Mutations in a minibinder against a Cellulomonas FeoA family protein

The target is a FeoA family protein from Cellulomonas, possibly a single domain of it.

Target sequence: MDLSSVPTGAFARVLSVDLDEGPRVRLRELGVRPGGELRVTQRGAFGGLVVGVGADRFAVDASTAASIRVAPVVGPAAPAAGPTSPTGSPGGTP

Starting binder sequence: PEEEIIRAAEERAEERLERLAREIKGMNPKDAQIVLFDFEQKVERKLRRMARQFRRQGKPQLARQIEKILKKMEKKSQKFFKKILLDL

Co-folded model of the target and the binder:
């Protein structure tokens, strides 16, 4: 998946940065590199994102976000996903 | 007329972006990105609200004009973001 698909508030781990050398080097200096972890803190009107890497925050536009391949991080706190029902009712038939 | 309201909104958005572009030249690039991002959210929200109002009035032609303005603003903003990214 790409960074633009990561829900607001979620963490993601960078798999690759599929950009030209200039932007790629800049993002690496900010901690956006394969193996790096980032958090999507805000989503913009035109598909851009504000990301957090440690204590730093910066924004990327939609095309840049689409070029950053990530895996979702299953964080310790995903309570909104926890209360969702499984496919079947655990209590049996109604 | 309503088309003049749309043009005025576009001019205000462009003037704000030009002022912002001058302001961000003296900023830390990370701060410049955040300010530009906030501008995007504000201008998109305002213009989409106008488009929804025109569609409710049965005036989808005017809503489409606003959507063209949004595409123009998106392109201008992306250009600034990419330039700022190289300066980070």
């Amino acid at each position: 998946m790409d960074l633009s698909s990561v829900p607001t508030g979620a963490f993601a781990r960078v798999l690759s940065v599929d950009l030209d050398e200039g932007p790629r080097v800049r993002l690496r200096e900010l901690g956006v590199r394969p193996g790096g972890e980032l958090r999507v803190t805000q989503r913009g009107a035109f598909g851009g994102l504000v990301v957090g890497v440690g204590a730093d925050r910066f924004a990327v536009d939609a095309s840049t976000a689409a070029s950053i391949r990530v895996a979702p991080v299953v964080g310790p706190a995903a309570p909104a996903a926890g209360p969702t029902s499984p496919t079947g009712s655990p209590g049996g038939t109604p | 007329p309503e088309e003049e309201i749309i043009r005025a909104a576009e001019e205000r958005a462009e003037e704000r972006l030009e002022r912002l572009a001058r302001e961000i030249k003296g900023m830390n690039p990370k701060d410049a990105q955040i300010v530009l991002f906030d501008f995007e959210q504000k201008v998109e929200r305002k213009l989409r609200r106008m488009a929804r109002q025109f569609r409710r009035q049965g005036k989808p032609q005017l809503a489409r004009q606003i959507e063209k303005i949004l595409k123009k603003m998106e392109k201008k903003s992306q250009k600034f973001f990419k330039k700022i990214l190289l300066d980070l």

All structures and effects described here come from computation, and none from experiment.

The first step is L85I, in the binder's third helix, and it ranks lower than the parent, meaning the best design so far. L85 rests against P23 and L27 on a helix of the target. Isoleucine is just as hydrophobic but branches closer to the backbone, and with it the binder cannot be placed reliably. This suggests that shape matters here as well as hydrophobicity.

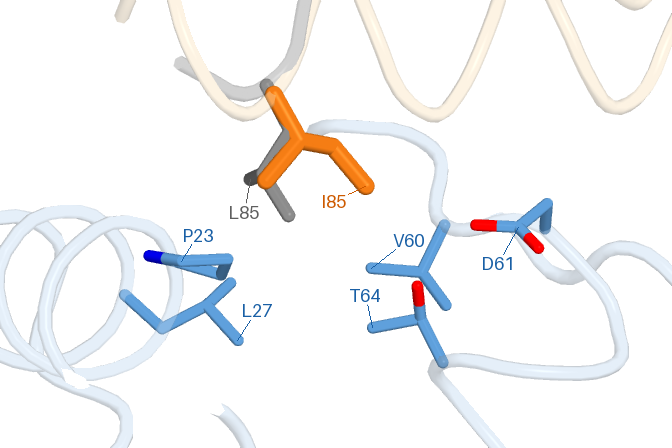
L85I near target P23, L27 and V60, with the old side chain in gray, the new one in orange and target residues in blue. Throughout, dashed lines are the polar contacts of just the one model drawn; only those that persist from model to model count as bonds in the text.

Step 2 pairs Q33D with I34W in the second helix, and the modelled interaction gets weaker. In the parent, Q33 hydrogen bonds to the backbone of target A59, while I34 lies against target V50 and F58. Aspartate cannot donate a side-chain hydrogen bond, and tryptophan needs much more room than isoleucine. Either could be responsible, and the variant's docking is too uncertain to separate them.

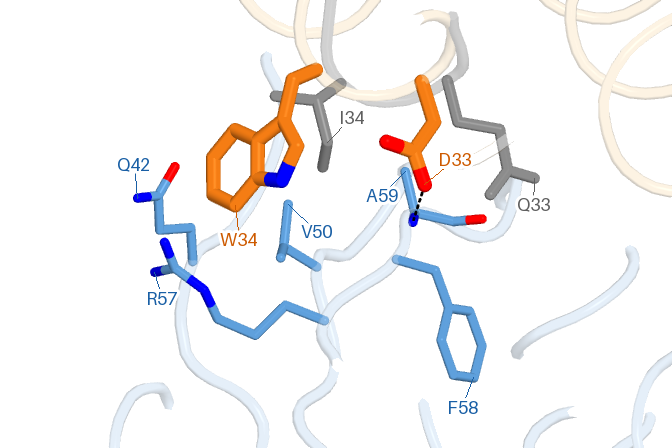
Q33D and I34W beside target V50, R57, F58 and A59.

F37E, in the middle of the second helix, gives a far poorer predicted binder in step 3. The F37 ring covers a broad patch of the target made up of Q42, R43, G44, G48, L49, V50 and A59. Glycines and small nonpolar residues offer a surface well suited to a flat ring. Glutamate probably gives up that cover while burying a charge, and no dependable binding mode emerges.

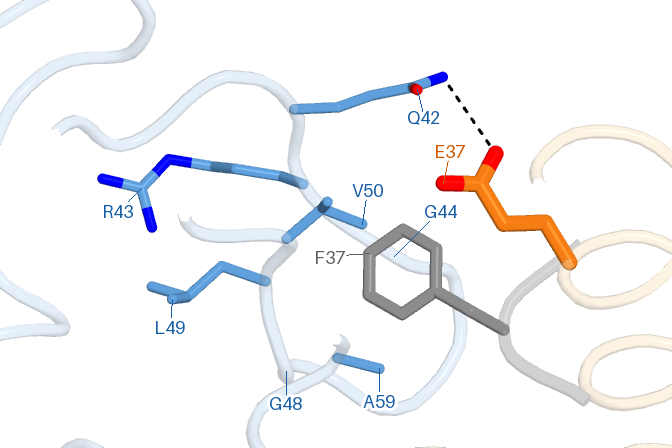
F37E with target Q42, R43, G44, V50 and A59.

Step 4 tries L85V, which is inferior by the score. Valine branches early, as isoleucine does, and is shorter, so it may not reach target P23 and L27 the way leucine does. That remains an inference, because the position of this variant on the target is unresolved.

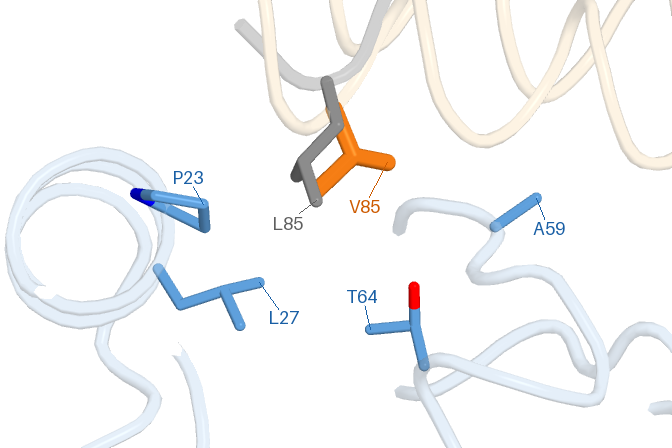
L85V with target P23, L27, A59 and T64.

In step 5, E74Y and Q78Y together are expected to hurt. Both lie in the third helix, where E74 leans on target F46 and Q78 on target D61. Two rigid rings may be harder to accommodate than the flexible polar chains they replace, but the complex is modelled too unreliably to blame either one.

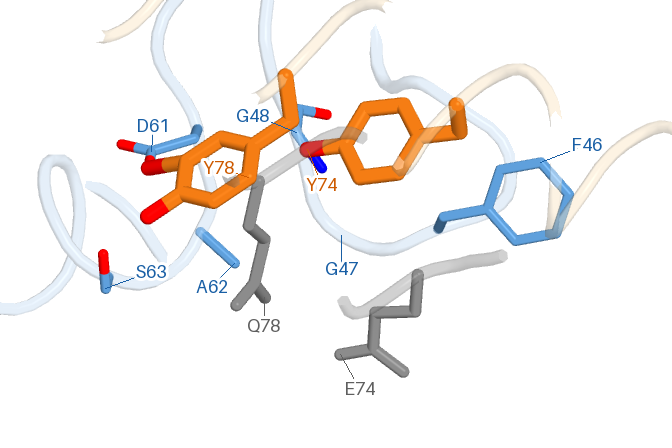
E74Y and Q78Y near target F46, G47, D61 and S63.

With F37R in step 6, the design ranks far lower. Arginine has a long aliphatic stem, but it ends in a charge that is costly to shield from water. Like glutamate, it seems a poor substitute for the ring over target G44, V50 and A59, and the binder finds no clear seat.

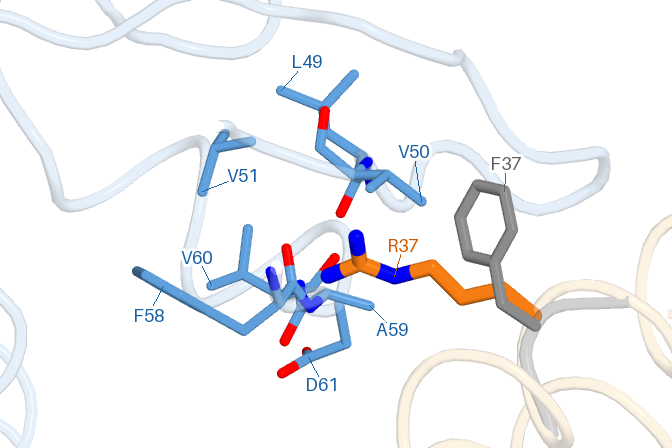
F37R, laid onto the parent's pose, with target L49, V50, F58 and A59.

Step 7 combines F37W and L88N, and the modelled interaction gets much weaker. Tryptophan keeps position 37 aromatic but enlarges it, while asparagine removes the hydrophobic side chain with which the binder's C-terminal residue touches target L30. Crowding at one site and lost nonpolar contact at the other are both plausible. There is no trustworthy complex to show how the cost divides.

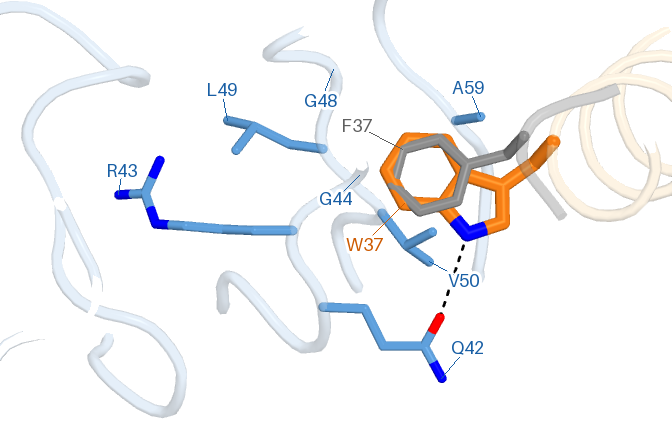
F37W with target Q42, G44, G48, V50 and A59.

Step 8 makes E44H in the second helix, and the result ranks higher. Histidine touches the same target loop residues as glutamate, A45 and F46, but an imidazole ring probably suits their nonpolar surface better than a carboxylate. Elsewhere, binder Q41 gains a hydrogen bond to the backbone of target A45, binder K30 reaches target F58, and binder F81 reaches target V60. The design with H44 becomes the parent.

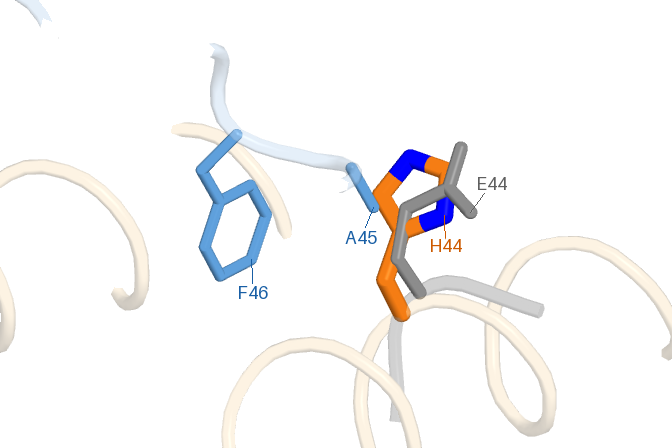
E44H beside target A45 and F46.

F37Y follows in step 9 and is far inferior by the score. Tyrosine adds only a hydroxyl to the ring that covers target G44, V50, A59 and their neighbors, yet the docking becomes uncertain. The likely reading is that this site has little tolerance for either extra size or polarity, which also fits the earlier substitutions.

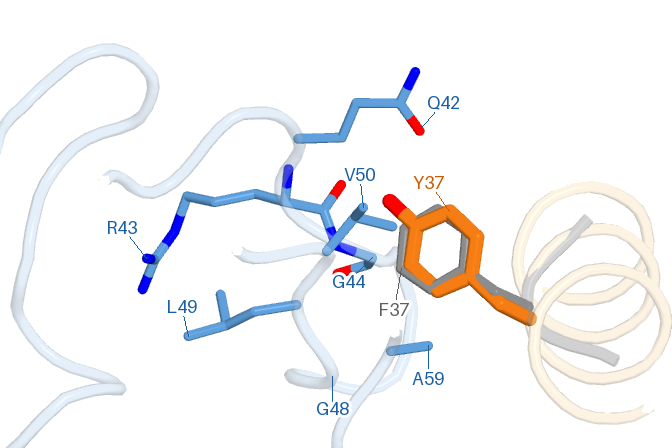
F37Y with target Q42, G44, L49, V50 and A59.

Step 10 shortens a second-helix side chain with Q33N, giving a better predicted binder. Asparagine keeps the hydrogen bond to the backbone of target A59 and also lies against target F58. The shorter amide may make that bond with less flexibility to give up. Binder K82 gains contact with target D61 and binder L88 with target F58, while binder K30 and I34 draw away from F58, and K30 from target L30. N33 is carried forward.

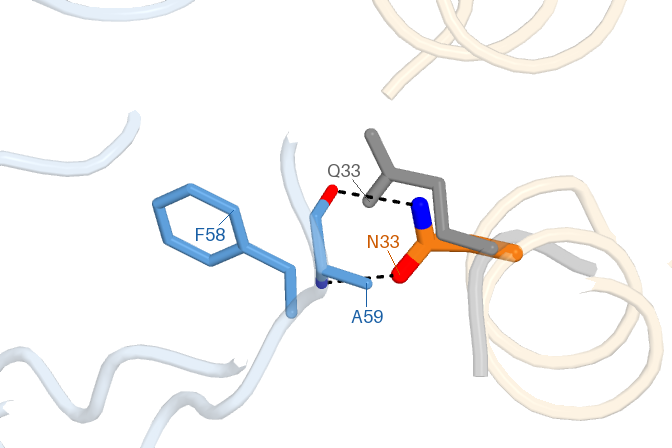
Q33N beside target F58 and A59.

In step 11, P29V makes the modelled interaction much weaker. Binder P29 has no lasting contact with the target, so lost contacts do not explain the result or the variant's uncertain placement. It sits at the start of the second helix, where proline is often favorable, and may help set the geometry of the interface residues that follow.

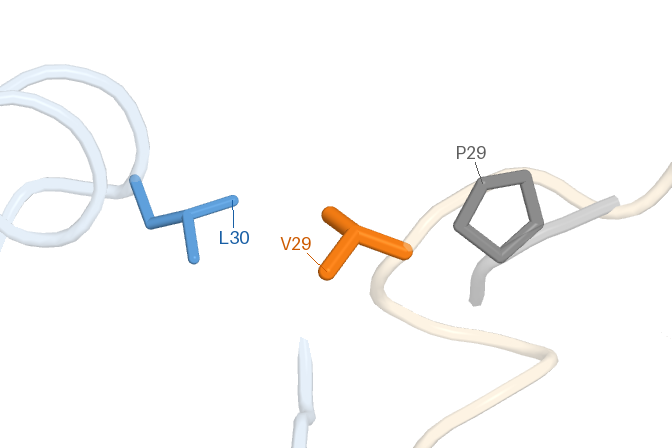
P29V near target L30.

K82R, the third-helix mutation of step 12, ranks far lower. K82 lies along target D61, forms a salt bridge with it and hydrogen bonds to target S63. Arginine keeps the charge but only grazes D61, S63 and T64, suggesting that its longer, broader end fits this spot poorly. The binder's C-terminal leucines suffer too: L85 loses target L27, L86 loses G22 and L88 loses L30. New contacts from binder K30 to target L30, D56 and F58 do not compensate.

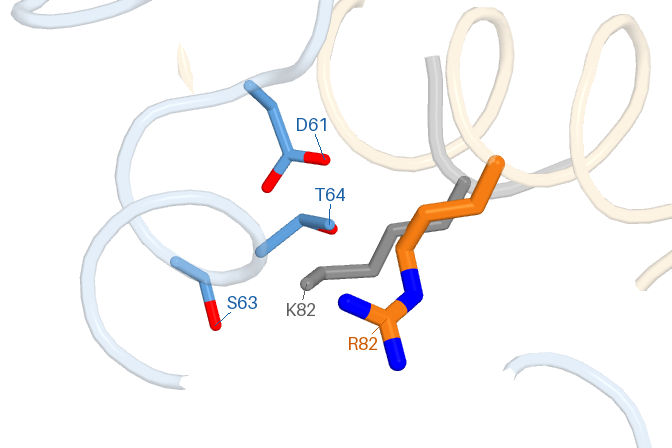
K82R with target D61, S63 and T64.

Step 13 tests L85F, which is expected to hurt. Where leucine touches both P23 and L27 of the target, phenylalanine keeps only L27, and binder K82 loses some of its close contact with target D61. The ring may shift the end of the third helix. As with the two early-branching residues, another hydrophobic shape does not stand in for leucine.

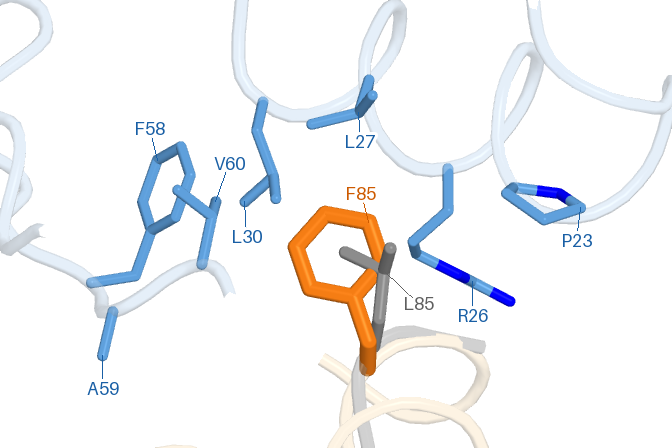
L85F with target P23, R26, L27, L30 and F58.

Step 14 brings F37R together with K82Q, and the pair is a much poorer predicted binder, with no well-defined position on the target. The ring over target G44, V50 and A59 is gone, as is the charge that pairs with target D61. Since F37R was already very costly alone on an earlier parent, this says little about glutamine at position 82.

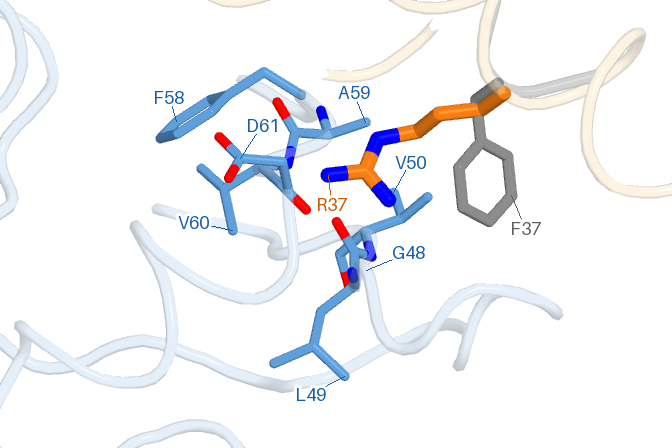
F37R, laid onto the parent's pose, with target V50, F58, A59 and D61.

Q41E in step 15 leaves the ranking about level. This second-helix glutamate touches target G44 and hydrogen bonds to the backbone of target A45 just as glutamine does, presumably because both can accept that bond through a side-chain oxygen. Binder F37 gains target F46, G48 and L49, while binder L70 and E74 lose F46, in what looks like an even trade. The parent keeps Q41.

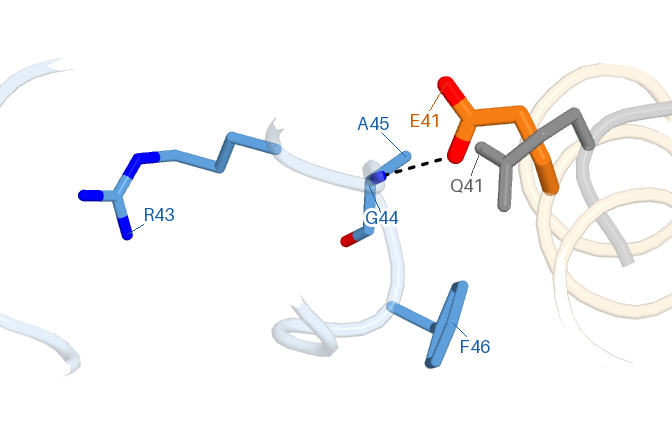
Q41E with target R43, G44, A45 and F46.

Step 16 introduces I34F in the second helix, and the modelled interaction gets stronger. By now I34 only brushes target R57, F58 and A59, whereas phenylalanine settles against V50, R57 and F58. The ring appears to fill space on the target's strands that isoleucine leaves open. Binder F37, Q41 and V43 gain contact with target R43, A45 and F46 respectively, though binder K30 loses its salt bridge to target D56 and binder K82 fits less closely against D61. F34 joins the parent. The earlier tryptophan came paired with Q33D, so it sets no firm size limit here.

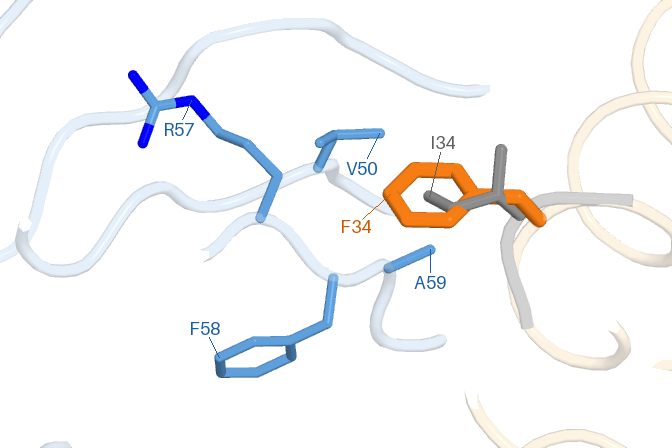
I34F with target V50, R57, F58 and A59.

In step 17, E74K and F81N, both in the third helix, together prove superior by the score. Lysine lies against target F46 as glutamate did, and a positive charge can be a better neighbor for an aromatic face. F81 had been resting on target D61, an unpromising partner for a nonpolar ring. Asparagine there hydrogen bonds to the backbone of target A59 and D61 and touches V60 and D61. The salt bridge from binder K30 to target D56 returns, and binder N33 and M73 pick up target F58 and F46 respectively. The new hydrogen bonds are an attractive explanation, but neither mutation is tested alone. Both are kept.

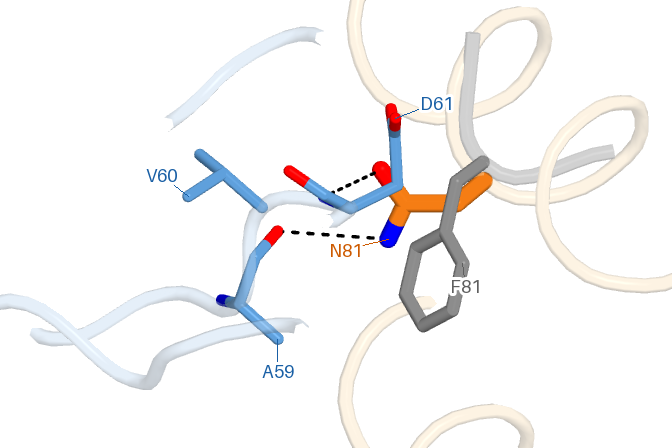
F81N beside target A59, V60 and D61.

Step 18 applies L85F to this new parent, and it ranks lower. Leucine here touches target L27, while phenylalanine spreads across R26, L27, L30, F58 and V60. At the same time, binder N81 loses its hydrogen bond to target A59 and its contact with V60, and binder M73 loses target F46. The ring seems to gain its wider footprint by displacing the third helix, so touching more of the target need not improve the prediction.

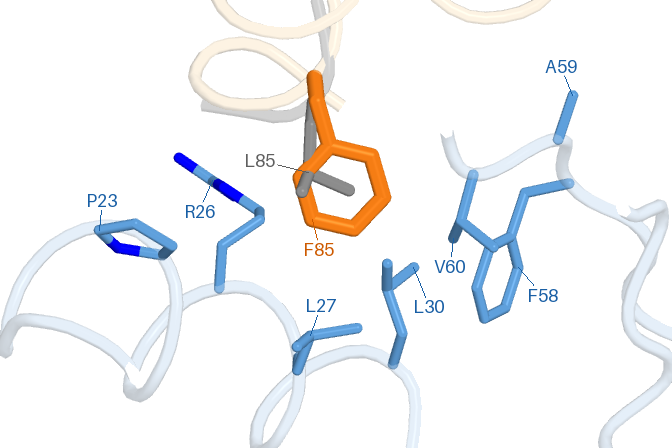
L85F with target R26, L27, L30, F58 and V60.

I6V and E23R, in step 19, make essentially no difference to predicted binding. Both sit in the binder's first helix and have no sustained contact with the target before or after mutation, which is consistent with the result. Neither is retained.

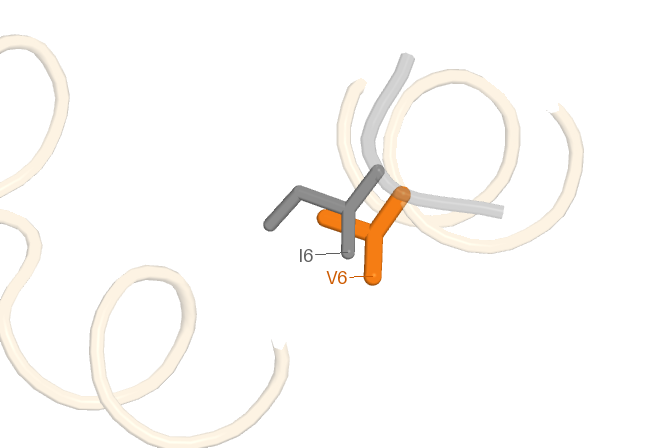
I6V, with no target residue close enough to be drawn.

The best design overall is the one from step 17, carrying Q33N, I34F, E44H, E74K and F81N. It ranks far higher than the starting binder, and its interface is predicted with confidence.

Final binder sequence: PEEEIIRAAEERAEERLERLAREIKGMNPKDANFVLFDFEQKVHRKLRRMARQFRRQGKPQLARQIEKILKKMKKKSQKFNKKILLDL

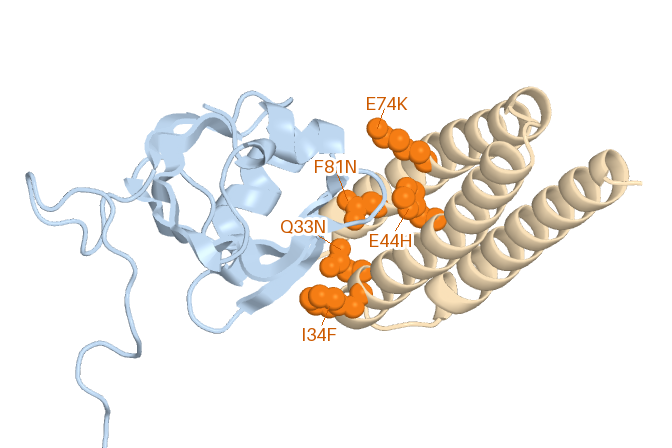
The final complex, with the target in pale blue, the binder in pale orange and the side chains that differ from the start as orange spheres.

Against this target, the predictions favor a pair of phenylalanines on the binder's second helix: F37 over target G44, V50 and A59, and F34 against V50, R57 and F58. Beside them, they favor short amides at binder positions 33 and 81 that hydrogen bond to the target backbone at A59 and, for N81, at D61. Target F46 is best surrounded by both helices, with binder H44 and K74 joined by E40, V43, L70, M73 and S77, although the evidence for K74 and N81 is shared. Binder position 41 can be glutamine or glutamate, bonding to the backbone of target A45.

The favored design also pairs lysines with the target's acids, K82 with D61 and K30 with D56, and lays L85, L86 and L88 along the target helix from G22 to L30. The predictions argue most strongly against a charge or even a hydroxyl at binder position 37, arginine at 82 and valine in place of P29. They also disfavor early-branching or aromatic replacements for L85. Chemically conservative mutations are no safe choice at these sites, and added bulk is best reserved for places where it fills a gap without disturbing nearby hydrogen bonds.